# Side-chain choices in a nanobody against a Synechococcales methyltransferase domain

## The starting interface

The starting design was a nanobody modelled against a helix and a neighboring strand of a methyltransferase domain-containing protein from Synechococcales. Every structure and every effect on binding described here was computed by prediction, and none was measured.

Target sequence: MPEPELMDDPLQARAYAEADFSCGDEALIQRLQEYLISLCKIPSPGSMIVDLGCGPGNICERLQRLWPEVMVLGIDGAQAMLDHALQRQKAMAAELKRLTYRCSNLSSLVNQCVDLKCSAALVVSNSLLHHLHDPNLLWQVTKYLAAPGAFVFHRDLRRPLSTKHAIALQQKHMQEAPSILIRDYLASLHAAFTLEEVQSQLVHAGLDHLHVIEVEDRYLDVFGTI

Starting nanobody: EVQLVESGGGLVQPGGSLRLSCAASRFTFDSFLMYWVRQAPGKGLEWVSEIRANNGGTKYPDSVKGRFTISRDNAKNTLYLQMNSLRPEDTAVYYCAAMDISLDSGSSKLKHYRGQGTLVTVSS

In silico complex, binder last:
Amino acid sequence: MPEPELMDDPLQARAYAEADFSCGDEALIQRLQEYLISLCKIPSPGSMIVDLGCGPGNICERLQRLWPEVMVLGIDGAQAMLDHALQRQKAMAAELKRLTYRCSNLSSLVNQCVDLKCSAALVVSNSLLHHLHDPNLLWQVTKYLAAPGAFVFHRDLRRPLSTKHAIALQQKHMQEAPSILIRDYLASLHAAFTLEEVQSQLVHAGLDHLHVIEVEDRYLDVFGTI
Amino acid sequence: EVQLVESGGGLVQPGGSLRLSCAASRFTFDSFLMYWVRQAPGKGLEWVSEIRANNGGTKYPDSVKGRFTISRDNAKNTLYLQMNSLRPEDTAVYYCAAMDISLDSGSSKLKHYRGQGTLVTVSS
């Protein structure tokens, strides 16, 4: 069964909001910083970062703390997820002054968020691509949002070689997770793309100059200057 | 350990040309993104060009596009930057850099390197 594109179930959204993904989130932020420093693309004060499919805001919050003078916009199509993100932001308002959220799905974004065209110095997503029935949508929205010379960064799971491999990854990485998150994880691994599939998507989107690499035992990164 | 050594900098008049070289040692060139960054006096680092590891695809910011050409010679482990139609605003220390982007990289740490730089001064 393909995974739903939106996570708008309140119980599922709560499970995600309460889950501790800090280890993976911190590793993601560290790697993103390494790319940005190496390629001289650290966002300037006053510029905009857009986090697509931001969920409860784990990445958004970390980006805002890292760069207090940068504007961070989290976009998610699931209001149930954003309700949790807004609650967390309210509790930490002093640290998240330039963080805002907007509810929009990717298919509607170009028509409903015309103010965001070419506005972002950095476009990011984490764990969004494998949710998309049409992955080209992510690449077109990325191109729409990116300012000239912007940097992009998209992290997702990569599809394991076999069902046995998928189960081994789940057992390694989701040991104490609630059963709803374990089921979602296995579904996500099945829905994930291979590096070769992502490379083909980028060629089709006119983005074959971006880099695609394997990261750790379960991720891929798409990154580079638009 | 990996070493990157730049050369070819110097003083040149506006409109002139220079060719920078970067000799790399202790790694295989073909698994790395090779690129140039520069730092003008009093400014931060600026990305100037990159060349992809396996297909030679290149990319440039608008500020240098059409004037600068990056190339590499994998047999010599050498990266080049041909700079034409130089302008005073191109004055900077130029650094050769490398980032491991191999398709089989499962490492949690990004391998990246930068040389010590070579000064280019464009002055009338």
């Amino acid at each position: 069964m393909p995974e739903p594109e939106l996570m708008d179930d309140p119980l599922q959204a709560r499970a995600y909001a309460e889950a501790d993904f800090s280890c993976g989130d911190e590793a993601l932020i560290q790697r993103l910083q390494e790319y940005l420093i190496s390629l001289c693309k650290i966002p300037s004060p006053g510029s905009m970062i857009v986090d697509l499919g931001c969920g409860p805001g784990n990445i958004c919050e970390r980006l805002q703390r890292l760069w207090p003078e940068v504007m961070v916009l989290g976009i998610d199509g699931a209001q149930a997820m954003l309700d949790h993100a807004l609650q967390r932001q309210k509790a930490m308002a002093a640290e998240l002054k330039r963080l805002t959220y907007r509810c929009s799905n990717l298919s509607s974004l170009v028509n409903q968020c015309v103010d965001l065209k070419c506005s972002a110095a950095l476009v990011v997503s984490n764990s969004l691509l494998h949710h998309l029935h049409d992955p080209n949508l992510l690449w077109q929205v990325t191109k729409y949002l990116a300012a000239p010379g912007a940097f992009v960064f998209h992290r997702d799971l990569r599809r394991p070689l076999s069902t046995k491999h998928a189960i081994a990854l789940q057992q390694k990485h989701m040991q104490e997770a609630p059963s709803i998150l374990i089921r979602d994880y296995l579904a996500s691994l099945h829905a994930a793309f291979t590096l070769e599939e992502v490379q083909s998507q980028l060629v089709h989107a006119g983005l074959d100059h971006l880099h695609v690499i394997e990261v750790e035992d379960r991720y891929l990164d798409v990154f580079g200057t638009i | 350990e990996v070493q990157l050594v730049e050369s070819g900098g110097g003083l040149v008049q506006p409109g002139g040309s220079l060719r920078l070289s970067c000799a790399a040692s202790r790694f295989t060139f073909d698994s790395f993104l090779m690129y140039w960054v520069r730092q003008a006096p009093g400014k931060g680092l600026e990305w100037v060009s990159e060349i992809r590891a396996n297909n030679g695809g290149t990319k440039y910011p608008d500020s240098v596009k059409g004037r600068f050409t990056i190339s590499r010679d994998n047999a010599k482990n050498t990266l080049y930057l041909q700079m034409n139609s130089l302008r005073p605003e191109d004055t900077a220390v130029y650094y050769c850099a490398a980032m491991d982007i191999s398709l089989d990289s499962g490492s949690s740490k990004l391998k990246h390197y930068r040389g010590q730089g070579t000064l280019v001064t464009v002055s009338s």

Residues are numbered sequentially along each chain, without an antibody numbering scheme. The target helix bearing R31, E34, Y35, S38 and L39 was covered mainly by the binder's Y35 in CDR1 and its M99 and L110 in CDR3. Binder framework residues V37, L45 and W47 met the end of that helix, at target L39 and C40. Alongside, binder L33 and CDR2 surrounded target H211 and the loop leading into its strand.

## The CDR3 base and the CDR2 edge

The first variant combined M to N at position 99 with L to R at position 103, and was predicted to be strongly deleterious. In CDR3, M99 had nestled among target Y35, L39 and F223, while L103 only grazed target L195 and E214. The variant could not be placed reliably, so its contacts were unknown. A short polar amide probably suited the hydrophobic patch poorly, although the arginine may have shared the blame.

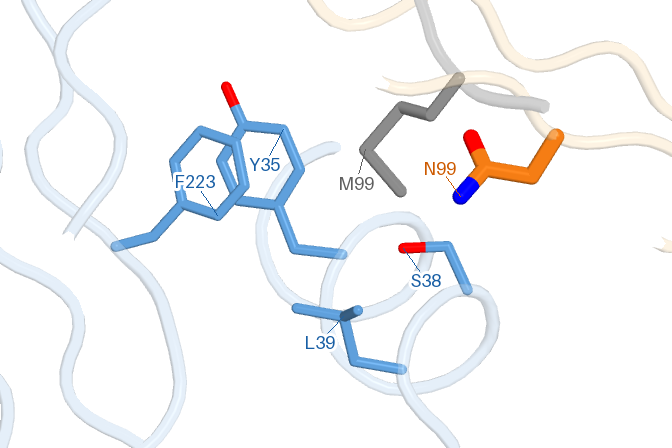
M to N at position 99, with the old side chain in gray, the new one in orange, and target Y35, S38, L39 and F223 in blue. Throughout, dashed lines are the polar contacts of just the one model drawn; some don't hold up in repeat predictions, and the text doesn't count them.

With R to N at position 52, predicted binding was greatly improved. This CDR2 arginine had hydrogen-bonded to the backbone of target D208. Asparagine bonded instead to the backbone of target H209 and L210 and still rested against H211. Binder N55 took over the bond to D208, while binder K59 lost contact with target T225. The compact amide, both a donor and an acceptor, seemed a better match for the loop's exposed backbone. This variant became the working design.

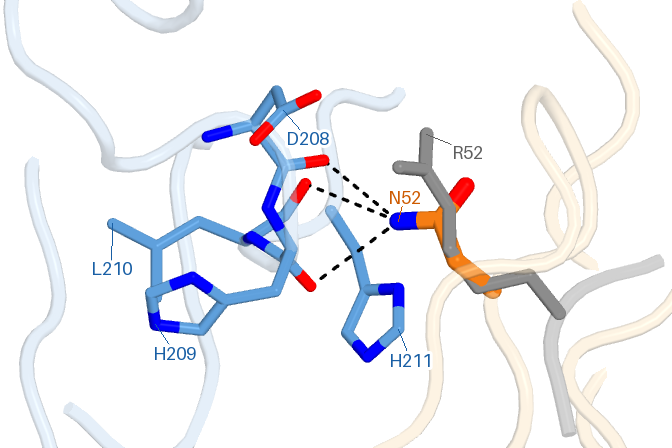
R to N at position 52, beside target D208, H209, L210 and H211.

## CDR3 near target R31 and E216

G to D at position 106 was predicted to be neutral. In the working design the glycine only brushed target E216, and aspartate found no consistent partner. The added charge apparently stayed clear of the interface, and glycine was retained.

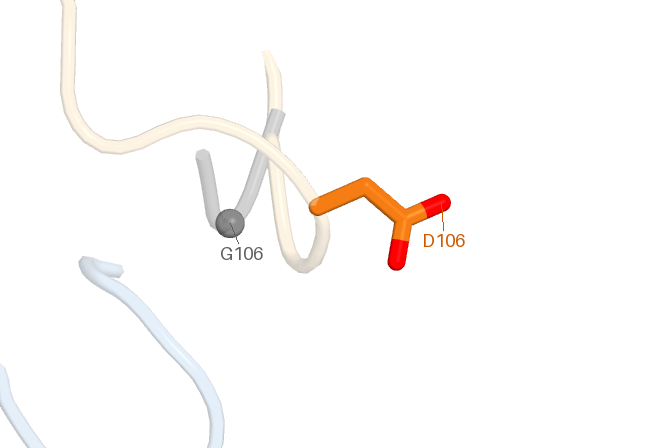
G to D at position 106, with the old binder laid onto the new pose and no target residue near enough to draw.

D to S at position 104 left predicted binding unchanged. The aspartate had made no lasting contact, and serine merely skimmed target R31, V215 and E216. Such glancing approaches probably contributed little, and the mutation was not kept.

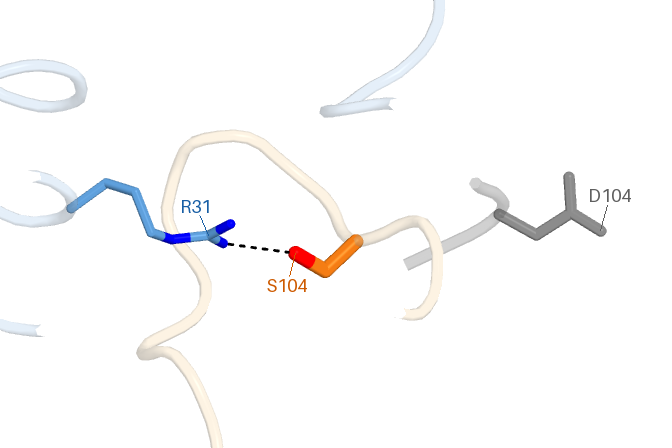
D to S at position 104 near target R31, with the old binder superimposed on the new pose.

## CDR3 along the target helix

Together, M to W at position 99 and H to Q at position 112 were predicted to destabilize the complex severely. Tryptophan kept methionine's contacts with target Y35, L39 and F223 and added a hydrogen bond to S38. Glutamine also bonded to S38, which histidine had scarcely reached. Nearby, binder L33 shifted from target L39 to F223. The contacts alone did not explain the loss. The rigid indole may have crowded a space that suited flexible methionine, but neither mutation was tested alone, and both were dropped.

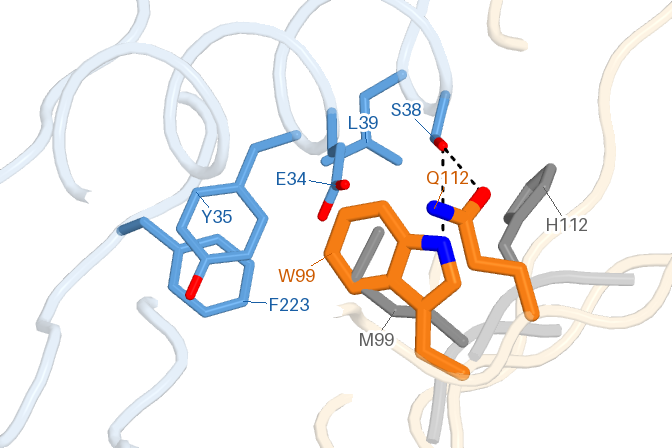
M to W at position 99 and H to Q at position 112, with target E34, Y35, S38, L39 and F223.

Pairing M to L at position 99 with L to I at position 110 reduced predicted binding. Binder L99 still met target Y35 but no longer reached L39 or F223. Binder I110 preserved the leucine's contacts with target R31, E34 and Y35, including its backbone hydrogen bond to E34. This pointed to position 99 as the likelier cause, suggesting that length and shape mattered there as well as hydrophobicity. The working design stayed as it was.

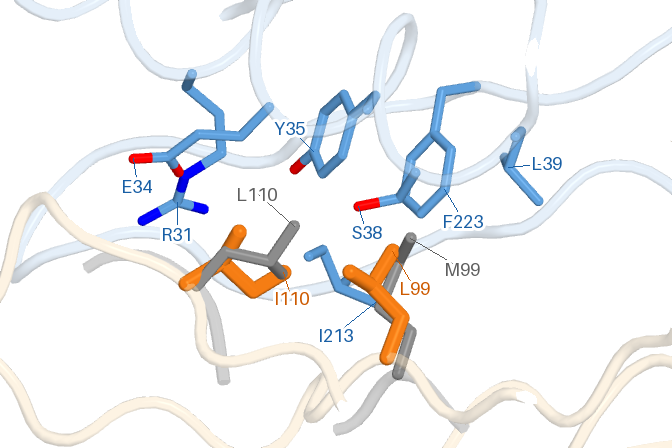
M to L at position 99 and L to I at position 110, among target R31, E34, Y35, L39 and F223.

H to T at position 112 was predicted to be beneficial. Both side chains, near the end of CDR3, made only marginal contact with target S38, so the contacts offered no explanation. Threonine favors extended backbones and might have steadied the base of the loop. It was carried into the working design.

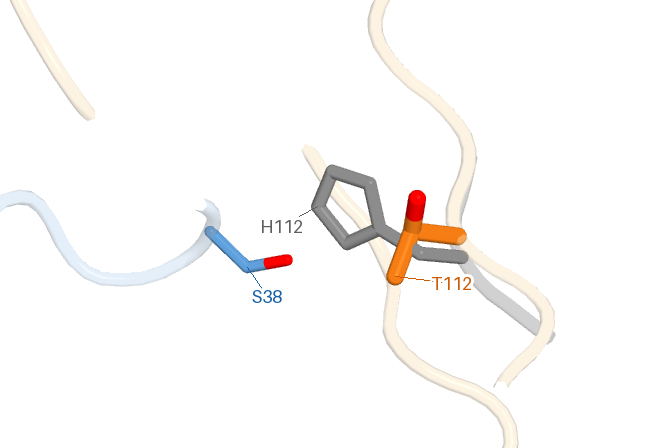
H to T at position 112, next to target S38.

For S to R at position 107, the predicted effect was neutral. Serine's faint contact with target E216 gave way to an equally faint one between arginine and target R31, and binder N52 gained a bond to the backbone of target D208. No salt bridge to E216 appeared, a reminder that nearby opposite charges need not pair. Serine was retained.

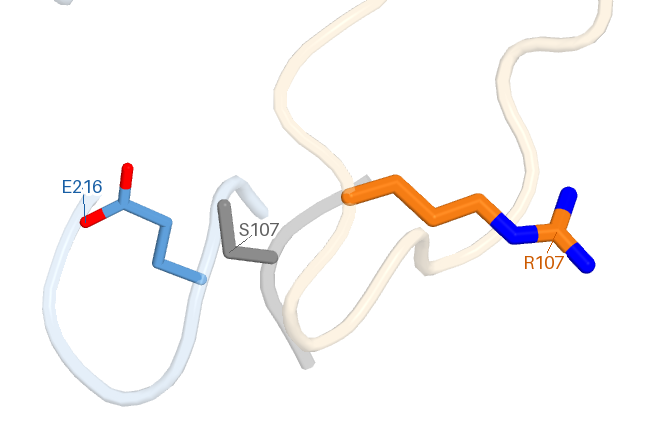
S to R at position 107, near target E216.

## CDR1 and CDR2 along the H211 strand

L to I at position 33, combined with G to A at position 57, was predicted to stabilize the complex. In CDR1, leucine had lain against target L39 and H211, whereas isoleucine met H211 and F223. In CDR2, alanine leaned on target H209, where glycine had lacked a regular partner. Binder L103 also gained contact with target V215, although binder Y35 lost its bond to the backbone of target S38 and binder N52 lost its contacts with H211. Closer nonpolar packing may have outweighed those losses, but the credit could not be divided between the mutations. Both entered the working design.

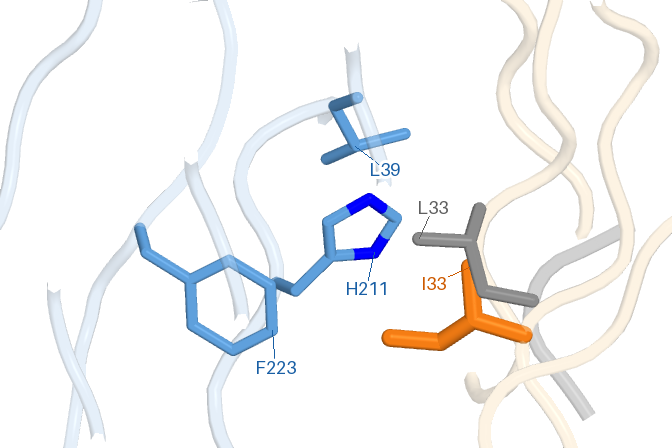
L to I at position 33, with target L39, H211 and F223.

Predicted binding was unchanged by N to R at position 54 together with S to T at position 108. In CDR2, N54 had bonded to the backbone of target V212, while arginine stretched along target L195 and Q199. In CDR3, the backbone bond from S108 to target R31 was replaced by light contact with target Q30 and E34, and binder M99 regained contact with target Y35. The new packing may have offset the lost bonds. Neither mutation was kept.

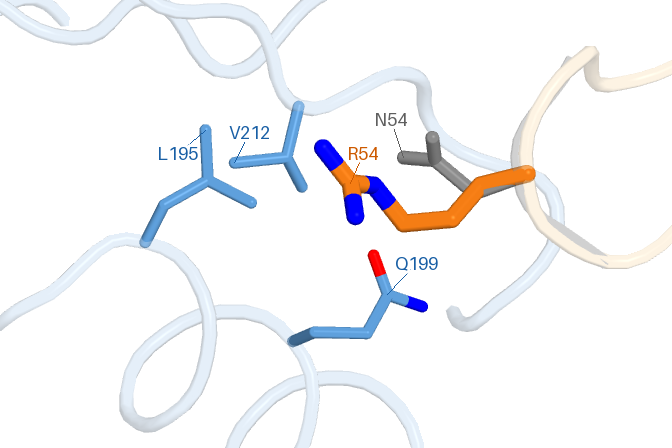
N to R at position 54, with target L195, Q199 and V212.

## The rim around target E216 and H209

S to W at position 108 was predicted to be neutral. The backbone bond to target R31 survived, and the indole spread over target A27 and E216. Covering more surface brought no evident gain, perhaps because this edge was fairly polar, and serine stayed.

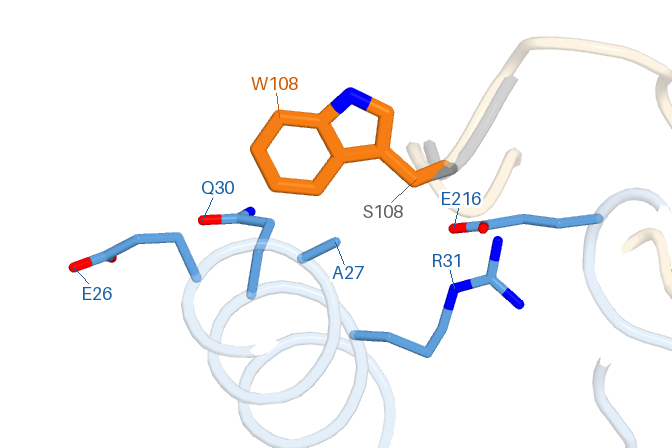
S to W at position 108, among target E26, A27, Q30, R31 and E216.

After L to Q at position 103, predicted binding was unchanged. The CDR3 leucine had rested on target E214 and V215. Glutamine kept the E214 contact and exchanged the other for a hydrogen bond to the backbone of target E216. This looked like an even trade, and leucine was retained.

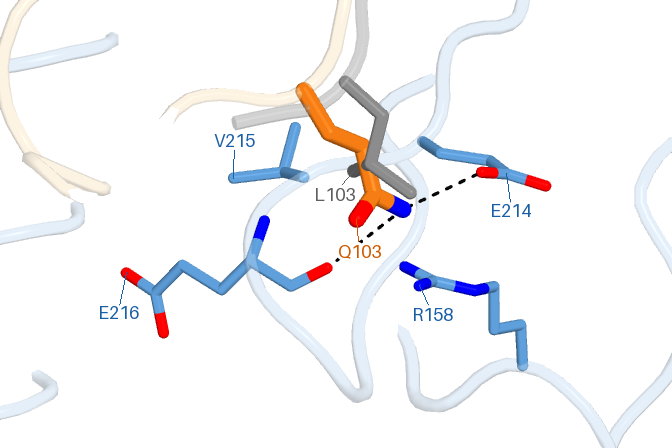
L to Q at position 103, with target R158, E214, V215 and E216.

A to T at position 57 had a neutral predicted effect. Both residues sat against target H209, so threonine's extra bulk and hydroxyl apparently added nothing useful to CDR2. The working design kept alanine.

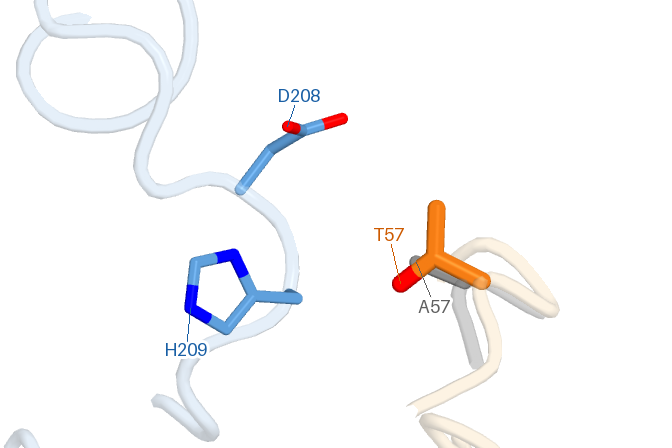
A to T at position 57, beside target D208 and H209.

On its own, S to T at position 108 left predicted binding unchanged and was not adopted. The bond to target R31 persisted, and binder M99 again picked up target Y35. Because the R31 bond came from the binder's backbone, it was plausible that serine, threonine and tryptophan would serve about equally.

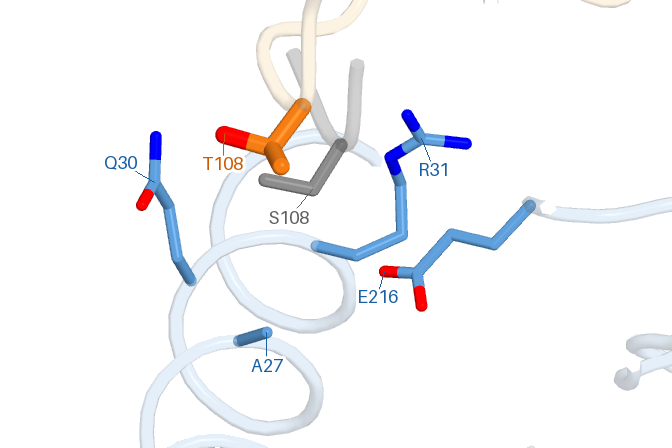
S to T at position 108, with target A27, Q30, R31 and E216.

## The helix face and the adjoining strand

A variant with Y to R at position 35 and N to Y at position 54 was predicted to be strongly deleterious and was discarded. Binder Y35 had covered target S38 and L39, and binder N54 had bonded to the backbone of target V212. No dependable arrangement emerged for the new complex. Position 54 had already tolerated a large residue, so suspicion fell on placing a charge against hydrophobic L39, though this variant did not isolate it.

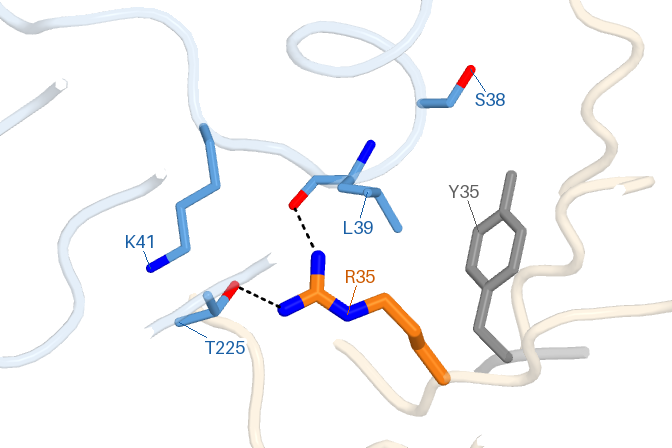
Y to R at binder position 35, with target S38, L39, K41 and T225.

L to F at position 110 was predicted to be neutral. Phenylalanine lay across target R31, E34 and Y35 as leucine had, but the backbone bonds from binder position 110 to E34 and from binder S108 to R31 disappeared. The broader ring may have compensated for them. Leucine remained in the working design.

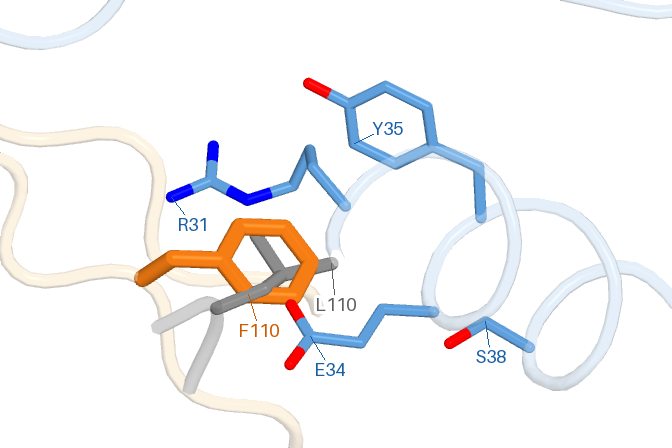
L to F at position 110, against target R31, E34, Y35 and S38.

I to H at position 33 sharply reduced predicted binding. Histidine stayed against target H211 and hydrogen-bonded to it, but gave up isoleucine's contact with target F223. Binder E50 lost both its bond and its packing with H211, and binder W47 parted from target L39. New contacts from binder N52 to target H209 and from binder I101 to H211 did not make up the difference. The polar ring probably competed with E50 while weakening the hydrophobic center, and isoleucine was retained.

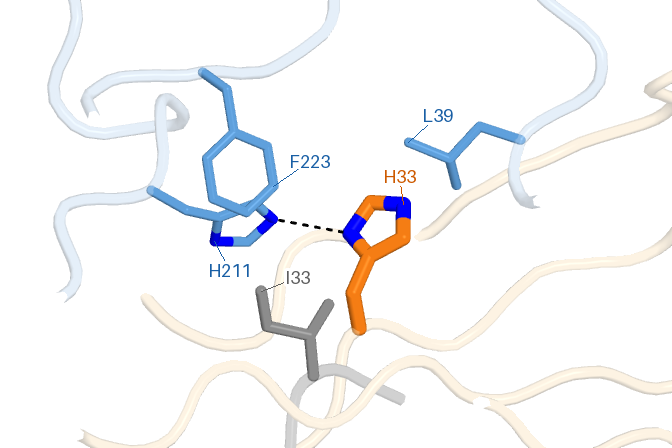
I to H at position 33, with target L39, H211 and F223.

## The interface as a whole

The best design carried L to I at position 33, R to N at position 52, G to A at position 57 and H to T at position 112. Its predicted binding was greatly improved over the start, and its interface was modelled with confidence.

Final nanobody: EVQLVESGGGLVQPGGSLRLSCAASRFTFDSFIMYWVRQAPGKGLEWVSEINANNGATKYPDSVKGRFTISRDNAKNTLYLQMNSLRPEDTAVYYCAAMDISLDSGSSKLKTYRGQGTLVTVSS

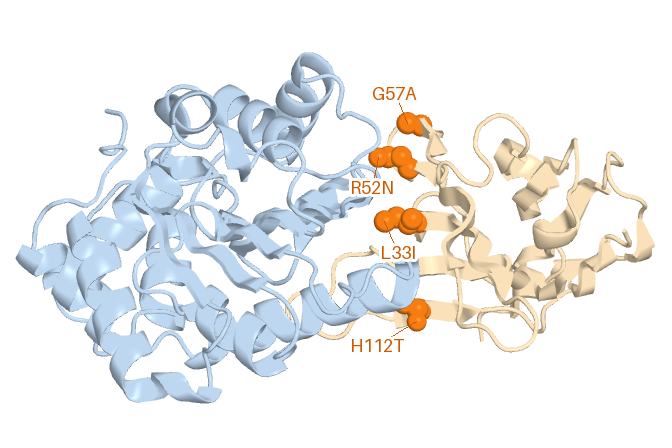
The final complex, with the target in pale blue, the binder in pale orange and the side chains that differ from the start as orange spheres.

The predictions favored a hydrophobic center, with binder I33, Y35, W47 and M99 covering the surface around target L39 and F223, and leucine or phenylalanine at position 110 lying on the helix. Beside it they favored short polar side chains, above all N52 against the backbone of target H209 and L210. Binder N54 and N55 also bonded to target backbone, and binder E50 to H211. Threonine was preferred to histidine at position 112, and alanine or threonine suited position 57.

The substitutions at binder positions 104, 106, 107 and 108, like glutamine at 103, made little predicted difference. The choices to avoid were histidine at 33 and arginine at 52 and, on the less certain evidence of paired mutations, a charge at binder position 35 or a polar, branched or bulky replacement for M99. New hydrogen bonds did not rescue predicted binding when the central packing was disturbed.